# Minibinder design against an archaeal muconolactone isomerase domain-containing protein

The target was a muconolactone isomerase domain-containing protein from Archaea.

Target sequence: MATYFGLWKANTSLPPPPTPAEQIKQQEGFDALLRGQLKSGRLREVHAFLEGGAGYFITGDVTEEQAFEELALWSPFVNFELHRTIPFPKASEIVLRALSKRAGKA

Starting binder sequence: SSSAELADALMARLARESLEFRRRKRRYMARKIQEARERGGSPEELAELQEELKREYAEAIGDTFYRLARRYERFVEEH

This is the structural model for those sequences.
């Protein structure tokens, strides 16, 4: 399991719904899924950039399969750049261990 | 099964439903464009058809997405 960091951008190639009422309904659907994902812990944070049309998110601890499931639901509406992360102290520990092997230290 | 396991199973099912629905719609759009091309549609007519099909697609996936999103939210809120 891992925490993922993602950048999201609205898919501008997808036409918006034809009426304001339908556009509101689509936004309500986005909000509903986000509320569910935040409450279930699938997402920890979701933010929009002030410029609009893009932002970032941070997942909970999820499997690669679970991360793909979330992407599958959002992917018609949003393009993603997704990064699997580890906590920096763990990354640093791994680097130091590898460097110690090269230096002949245990 | 715990509520967390049921929510995860629901998310997995909704993802599969969304992917299958979109695949069917993309096949439909490709078939319609090919049929118009075979009937000698002008470049302008084909472009107009493509834009119309994109709007139909966007509406269909939006409607499906809304339904799936509300199902997930309601399940998680109830559990």
């Amino acid at each position: 399991m891992a925490t993922y960091f993602g950048l999201w951008k609205a898919n501008t190639s997808l036409p918006p719904p034809p009426t304001p009422a339908e556009q509101i309904k689509q936004q309500e659907g986005f909000d509903a899924l986000l509320r569910g994902q935040l409450k279930s812990g699938r997402l920890r944070e979701v933010h929009a950039f002030l410029e609009g049309g893009a932002g970032y998110f941070i997942t909970g601890d999820v499997t690669e399969e679970q991360a793909f499931e979330e992407l599958a639901l959002w992917s018609p509406f949003v393009n993603f750049e997704l990064h699997r992360t580890i906590p920096f102290p763990k990354a640093s520990e791994i680097v130091l261990r590898a460097l110690s092997k090269r230096a002949g230290k245990a | 099964s715990s509520s967390a396991e049921l929510a995860d199973a629901l998310m997995a099912r909704l993802a599969r439903e969304s992917l299958e629905f979109r695949r069917r719609k993309r096949r439909y759009m490709a078939r319609k464009i090919q049929e118009a091309r075979e009937r000698g549609g002008s470049p302008e007519e084909l472009a107009e058809l493509q834009e119309e099909l994109k709007r139909e697609y966007a509406e269909a996936i939006g409607d499906t997405f809304y339904r799936l999103a509300r199902r997930y939210e309601r399940f998680v809120e109830e559990h």

All structures and binding outcomes described here were predicted by computation, and none was measured.

## Trial 1: R70F

Arg70, on the binder's second helix, lay near the like charge of target Arg35. With phenylalanine there, the design ranked far lower than the start and could not be placed reliably on the target. Any relief of repulsion was apparently outweighed, perhaps because this position suited a polar side chain.

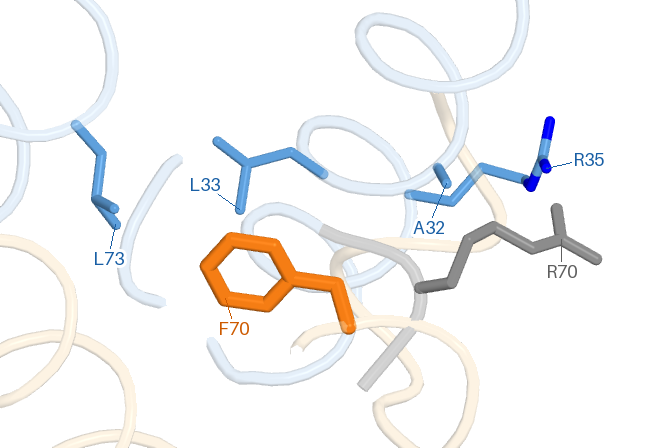
R70F overlaid on the earlier pose, with the old side chain in gray, the new one in orange, and target Ala32, Leu33, Arg35 and Leu73 in blue. Throughout, dashed lines are the polar contacts of just the one model drawn; the text goes by what most predictions agree on, which may be fewer bonds.

## Trial 2: F65L/Y66A/R70W

On helix 2, Phe65 rested against target Gly29, Phe30, Leu33, Trp74 and Phe77, Tyr66 covered target Lys25, Glu28 and Gly29, and Arg70 sat near target Arg35. The triple mutant was predicted to bind much worse than the start. Its binding mode was uncertain. Shrinking two aromatic residues may have removed useful packing, but the effects of the three mutations could not be separated.

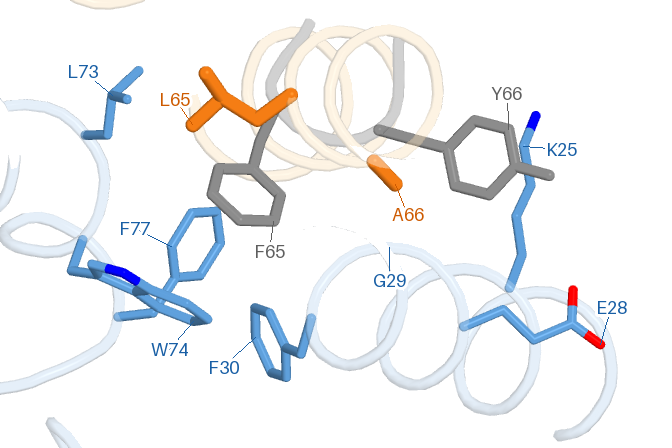
F65L and Y66A overlaid on the earlier pose, with target Lys25, Glu28, Gly29, Phe30, Trp74 and Phe77.

## Trial 3: A69F

Ala69 of helix 2 fitted against target Gly29 and Leu33. Phenylalanine dropped the design far below the start, leaving no dependable model of the complex. An alanine facing a glycine lets two helices approach closely, so there was probably no room for a ring.

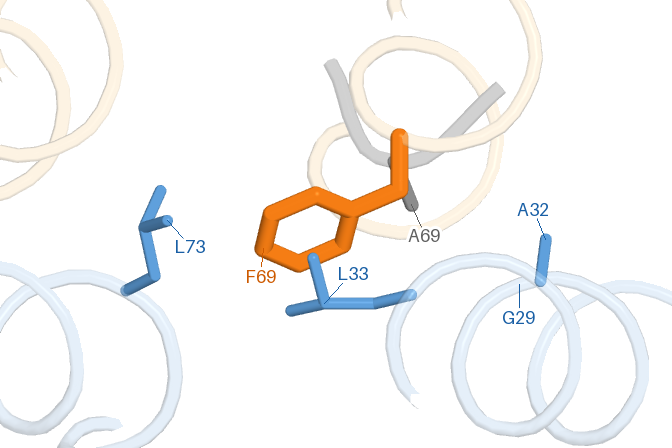
A69F overlaid on the earlier pose, beside target Gly29, Ala32, Leu33 and Leu73.

## Trial 4: I61M/F65Y/Y66L

Binder Ile61 touched the target's loop residues Leu14, Pro76 and Phe77. Further along helix 2, Phe65 occupied the target's aromatic patch and Tyr66 lay over target Lys25, Glu28 and Gly29. The combination ranked far lower than the start, and its position on the target was unresolved. Burying a hydroxyl at position 65 might have been costly, although either accompanying mutation could also have been responsible.

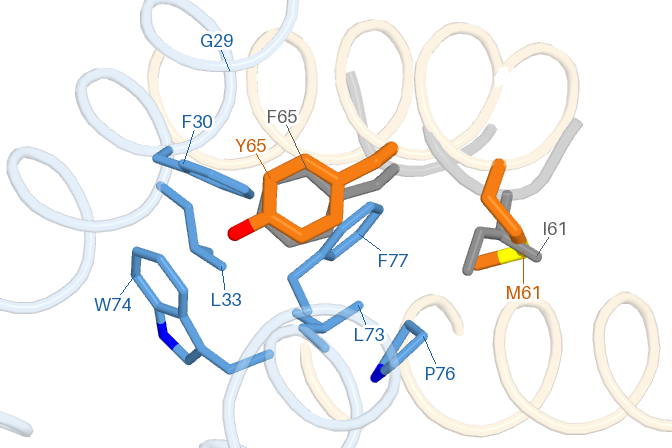
F65Y and I61M with target Gly29, Phe30, Leu33, Leu73, Trp74, Pro76 and Phe77.

## Trial 5: E59Q

Glu59 on helix 2 held its negative charge close to target Glu22. The glutamine variant was predicted to bind better and became the current lead. Gln59 only grazed Glu22, and binder Ile61 lost its contact with target Leu14. Since glutamine is about the size of glutamate but neutral, the gain most likely came from removing repulsion.

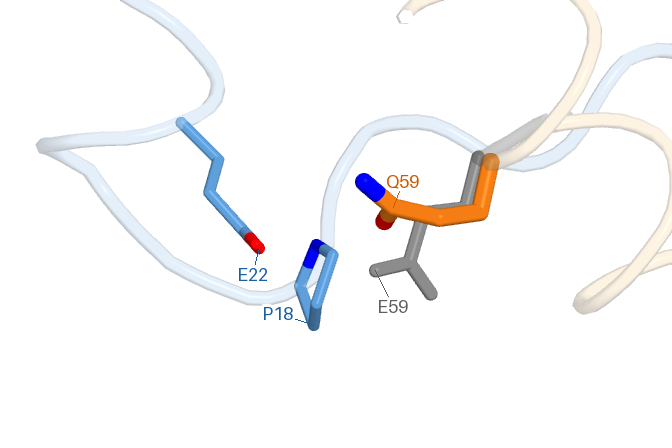
E59Q beside target Pro18 and Glu22.

## Trial 6: R70L

In the current lead, Arg70 made only glancing contact with target Ala32. Leucine ranked far lower and gave no trustworthy bound arrangement. Like phenylalanine, it put a hydrophobic group where a polar one may have been needed, though arginine's sparse contacts did not explain so large a loss.

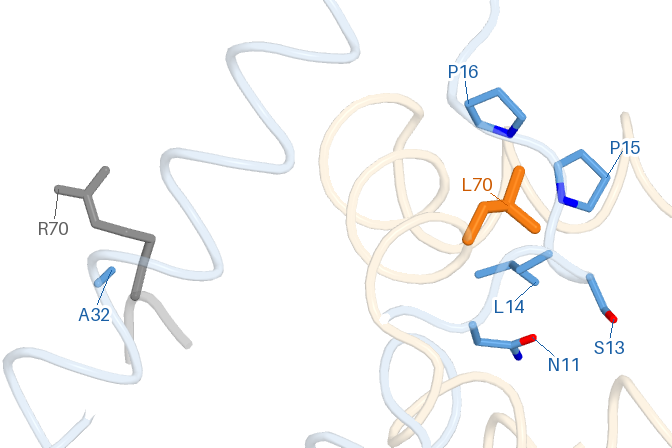
R70L overlaid on the earlier pose, with target Asn11, Ser13, Leu14, Pro15, Pro16 and Ala32.

## Trial 7: D8R

Asp8, on the binder's first helix, formed a salt bridge with target Arg42. Reversing its charge left predicted binding about the same, and the mutation was not kept. Arg8 lay against target Gln66 and Arg42, despite sharing the latter's charge. Binder Met11 traded target Arg42 and Leu73 for Glu70, while binder Leu19 lost target Phe68. The salt bridge may have been worth little, or the new packing may have offset its loss.

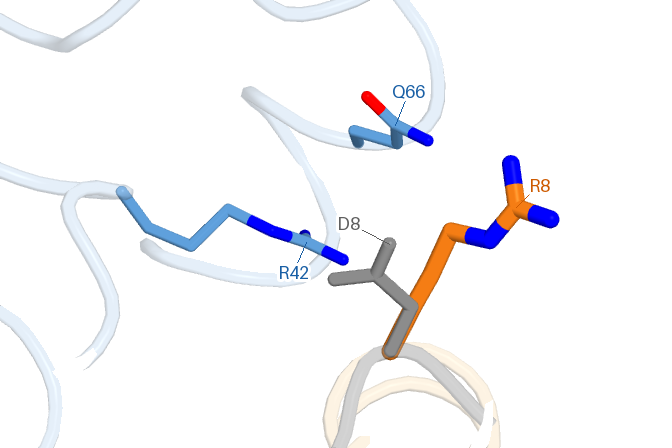
D8R beside target Arg42 and Gln66.

## Trial 8: Y72Q

Tyr72, late in helix 2, lay across target Leu33, Gly36 and Gln37 and hydrogen-bonded to target Ser40. Predicted binding was much worse with glutamine, and no clear docking emerged. Glutamine can form hydrogen bonds, but it probably could not replace a broad ring covering the shallow surface at Gly36.

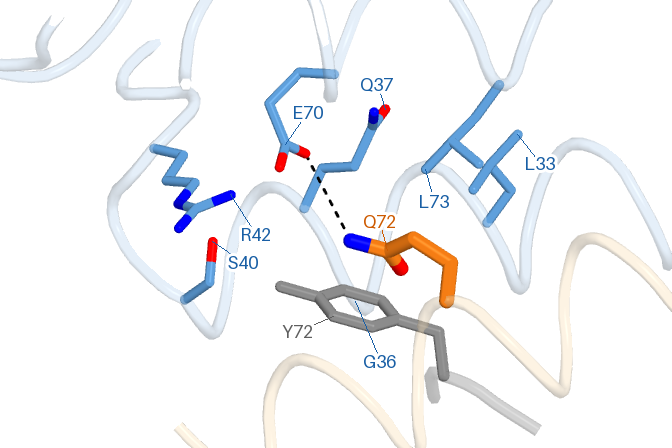
Y72Q with target Leu33, Gly36, Gln37, Ser40, Arg42, Glu70 and Leu73.

## Trial 9: M11N

Met11 of helix 1 nestled among target Gln37, Arg42 and Leu73. The asparagine variant ranked far below the current lead. Asn11 hydrogen-bonded to target Gln37 and Glu70 and still touched Arg42, but no longer reached Leu73. Elsewhere, binder Ala15 and Ile61 picked up target Leu73 and Leu14 respectively, and binder Leu19 lost target Phe68. The new hydrogen bonds seemingly could not repay the loss of nonpolar bulk, as polar groups must give up water to form them.

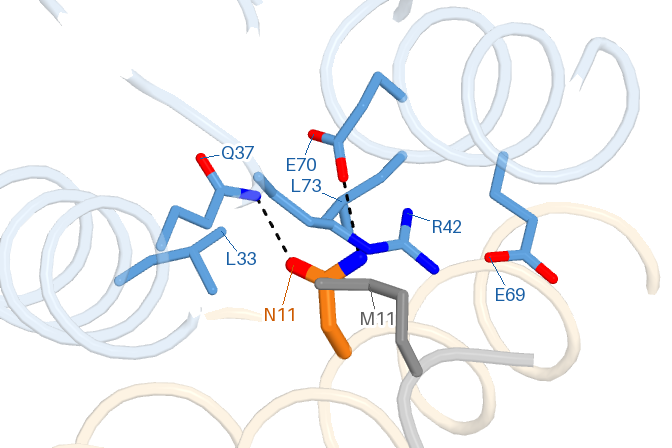
M11N among target Leu33, Gln37, Arg42, Glu69, Glu70 and Leu73.

## Trial 10: Y72H

Histidine replaced binder Tyr72, which spanned target Leu33, Gly36 and Gln37 and bonded to Ser40. The design was predicted to bind far worse than the current lead, and its contacts could not be assigned reliably. Together with Y72Q, this suggested that a smaller polar side chain, even an aromatic one, could not match tyrosine's surface and reach.

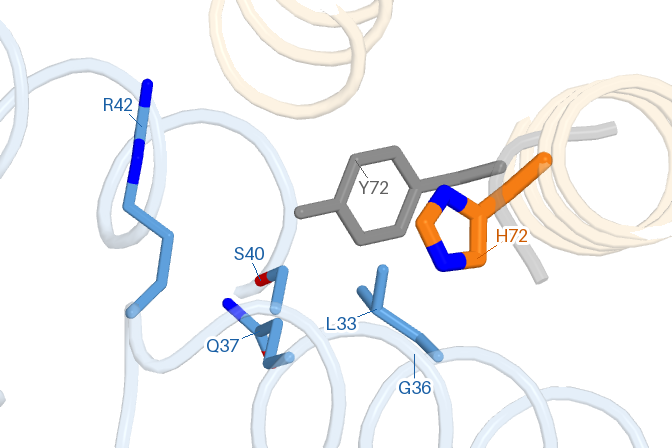
Y72H overlaid on the earlier pose, with target Leu33, Gly36, Gln37, Ser40 and Arg42.

## Trial 11: A69E

The methyl group of binder Ala69 met target Gly29 and Leu33. Glutamate in its place ranked much lower, with no well-defined complex. Both an aromatic and an acidic replacement had now fared badly, pointing to size as the likely shared problem. A charge beside Leu33 may have added to the cost.

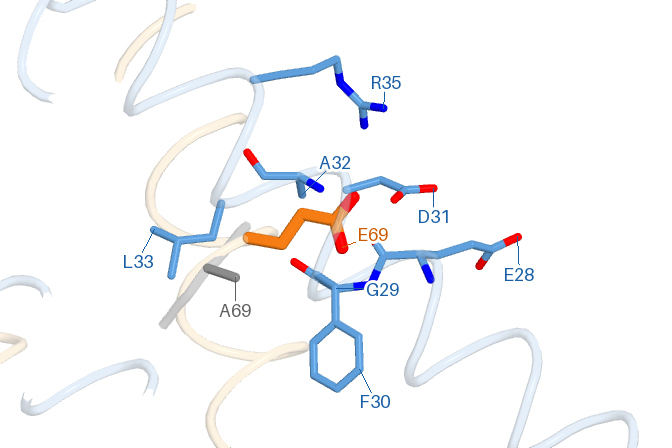
A69E overlaid on the earlier pose, with target Glu28 through Leu33 and Arg35.

## Trial 12: M11F

Binder Met11, in contact with target Gln37, Arg42 and Leu73, was changed to phenylalanine. This ranked higher, so the current lead now carried M11F/E59Q. Phe11 kept methionine's partners and added target Glu69 and Glu70, while binder Phe65 lost touch with target Leu73. The larger, more rigid side chain probably filled the site more fully, in keeping with the poor result for the smaller asparagine.

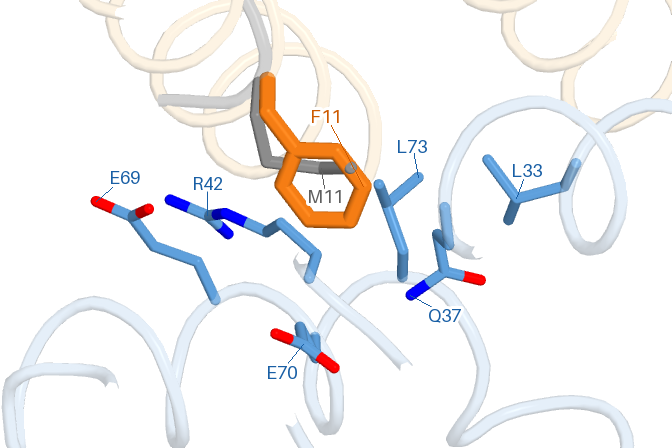
M11F among target Leu33, Gln37, Arg42, Glu69, Glu70 and Leu73.

## Trial 13: R70F

R70F was tried again, this time in the M11F/E59Q binder, where Arg70 just brushed target Ala32. Predicted binding fell sharply, and the variant's placement was uncertain. The gains elsewhere had not made a hydrophobic residue acceptable here. Arginine may have helped define the water-facing side of the helix, although the contacts could not establish that.

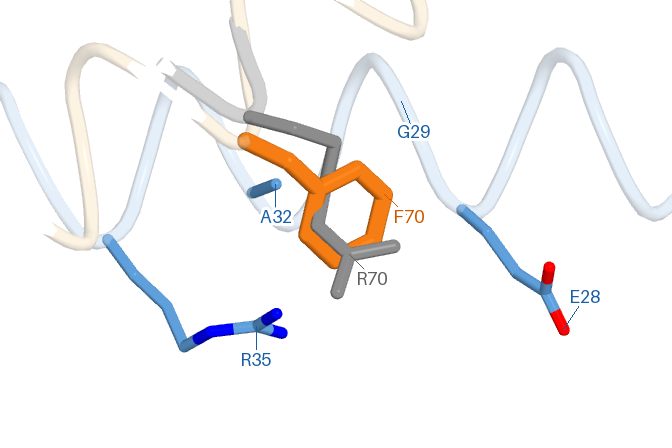
R70F near target Glu28, Gly29, Ala32 and Arg35.

## Trial 14: A58E

Ala58 on helix 2 sat against Leu14 and Pro15 in a target loop. The glutamate variant ranked far below the current lead and yielded no convincing bound structure. A longer, charged side chain probably crowded these nonpolar residues, neither of which could compensate for its charge.

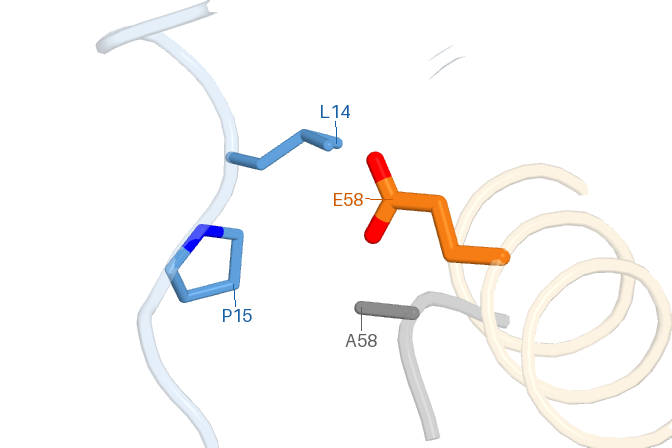
A58E beside target Leu14 and Pro15.

## Trial 15: A4R/R22K/Y66N

On helix 1, Ala4 had no consistent target partner, while Arg22 hydrogen-bonded to target Ser75 and the Ala72 backbone and touched Pro76. On helix 2, Tyr66 covered target Lys25, Glu28 and Gly29. The triple mutant was predicted to bind better, and all three mutations joined the current lead.

Arg4 hydrogen-bonded to the backbone of target Asp61, Lys22 to the backbone of target Ala72, Leu73 and Ser75, and Asn66 to target Gln26, against which it also rested. Binder Ser18 gained a hydrogen bond to the target's Ala72 backbone, and binder Ala15 and Phe65 both reached target Leu73. Binder Tyr57 and Ala69 lost target Leu14 and Gly29 respectively. Lysine may have suited the free carbonyls at the end of a target helix, but no single mutation could be credited.

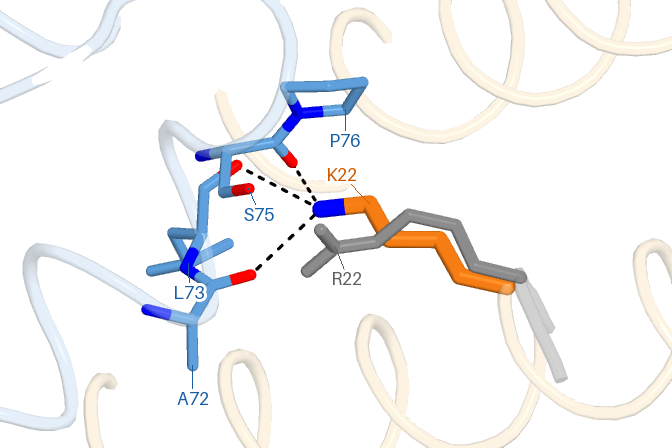
R22K with target Ala72, Leu73, Ser75 and Pro76.

## Trial 16: M29L

Met29 of helix 1 made no lasting contact with the target. With leucine, the design ranked far lower than the current lead. Leu29 also stayed off the target, but binder Ser18 and Lys22 lost their hydrogen bonds to the backbone of target Ala72 and Leu73 respectively, and binder Ala58 lost target Pro15. The branched side chain may have shifted the binder's own helices, since no direct contact explained the result.

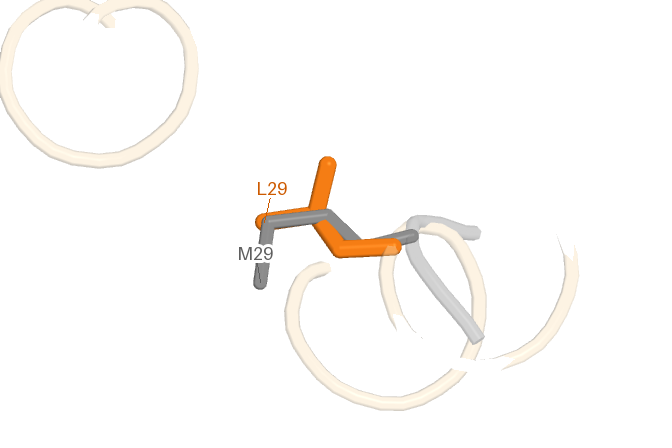
M29L, with no target residue near enough to be drawn.

## Trial 17: F11Y

Binder Phe11 was surrounded by target Gln37, Arg42, Glu69, Glu70 and Leu73. Tyrosine ranked about level with it, so the current lead kept phenylalanine. Tyr11 preserved the packing and added hydrogen bonds to Gln37 and Glu70. The ring appeared to supply the benefit, with the hydroxyl's bonds perhaps only balancing the cost of leaving water.

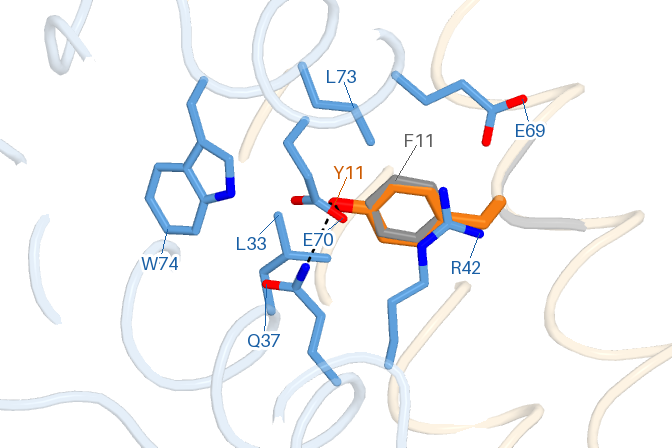
F11Y among target Leu33, Gln37, Arg42, Glu69, Glu70, Leu73 and Trp74.

## Trial 18: L19I

Leu19 on helix 1 leaned on target Ala72. Predicted binding was essentially unchanged with isoleucine, which was not carried forward. Ile19 made the same contact, although binder Ser18 lost its hydrogen bond to that alanine's backbone. Either aliphatic shape seemed adequate for this small patch.

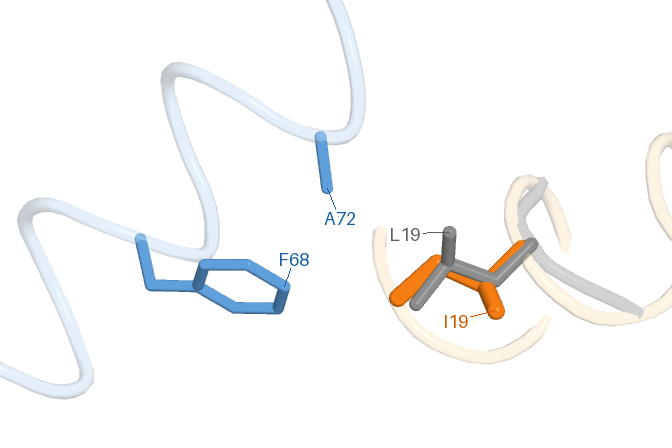
L19I beside target Phe68 and Ala72.

## Trial 19: K54F

Lys54 of helix 2 hydrogen-bonded to the backbone of target Ser13 and lay against target Pro15. The phenylalanine variant ranked about the same, leaving the current lead in place. Phe54 gave up the hydrogen bond and covered target Leu14 and Pro15, while binder Gln59 gained contact with target Pro18. The added packing plausibly made up for the lost bond.

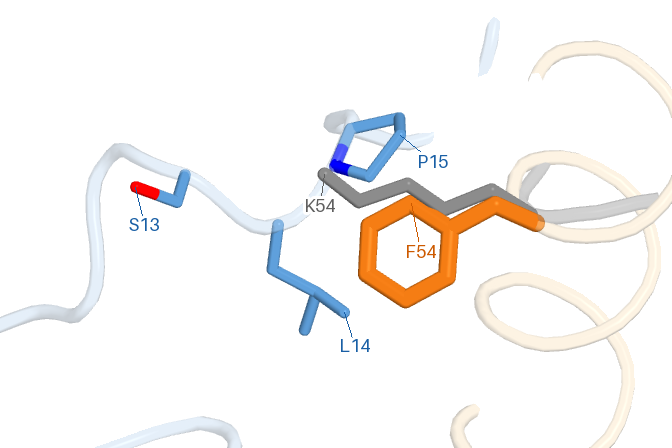
K54F beside target Ser13, Leu14 and Pro15.

## The best design

The best design carried A4R/M11F/R22K/E59Q/Y66N, accumulated in trials 5, 12 and 15. It ranked far higher than the start, and its interface was predicted with confidence.

Final binder sequence: SSSRELADALFARLARESLEFKRRKRRYMARKIQEARERGGSPEELAELQEELKREYAQAIGDTFNRLARRYERFVEEH

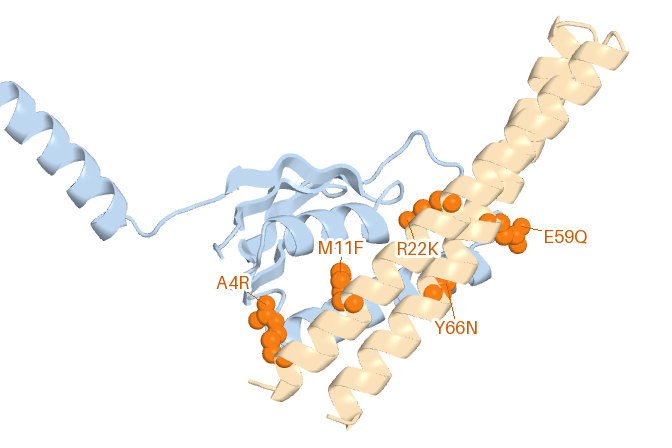
The whole final complex, with the target in pale blue, the binder in pale orange and the side chains that differ from the start as orange spheres.

## What the predictions favored

On binder helix 2, the predictions favored small residues where the fit looked tight: Ala58 against target Leu14 and Pro15, and Ala69 against target Leu33. They preferred tyrosine to smaller polar residues at position 72, where it covered target Gly36 and reached Ser40. Binder Ile61 and Phe65 supplied hydrophobic packing around target Phe77, although neither was mutated alone. At position 59, facing target Glu22, neutral glutamine ranked above glutamate.

On helix 1, they favored an aromatic ring at position 11, either phenylalanine or tyrosine, between target Gln37, Arg42 and Leu73. Binder Arg4 and Lys22, which bonded to the target's backbone, were favored as a set with Asn66 of helix 2. Binder positions 8, 19 and 54 each tolerated the one alternative tried.

The changes to avoid, according to the predictions, were bulk or charge at binder positions 58 and 69, hydrophobic residues in place of Arg70, and leucine in place of Met29, even though the last two positions had little or no direct contact with the target. Trading a well-packed side chain at position 11 or 72 for a smaller polar one was also strongly disfavored, even where new hydrogen bonds formed.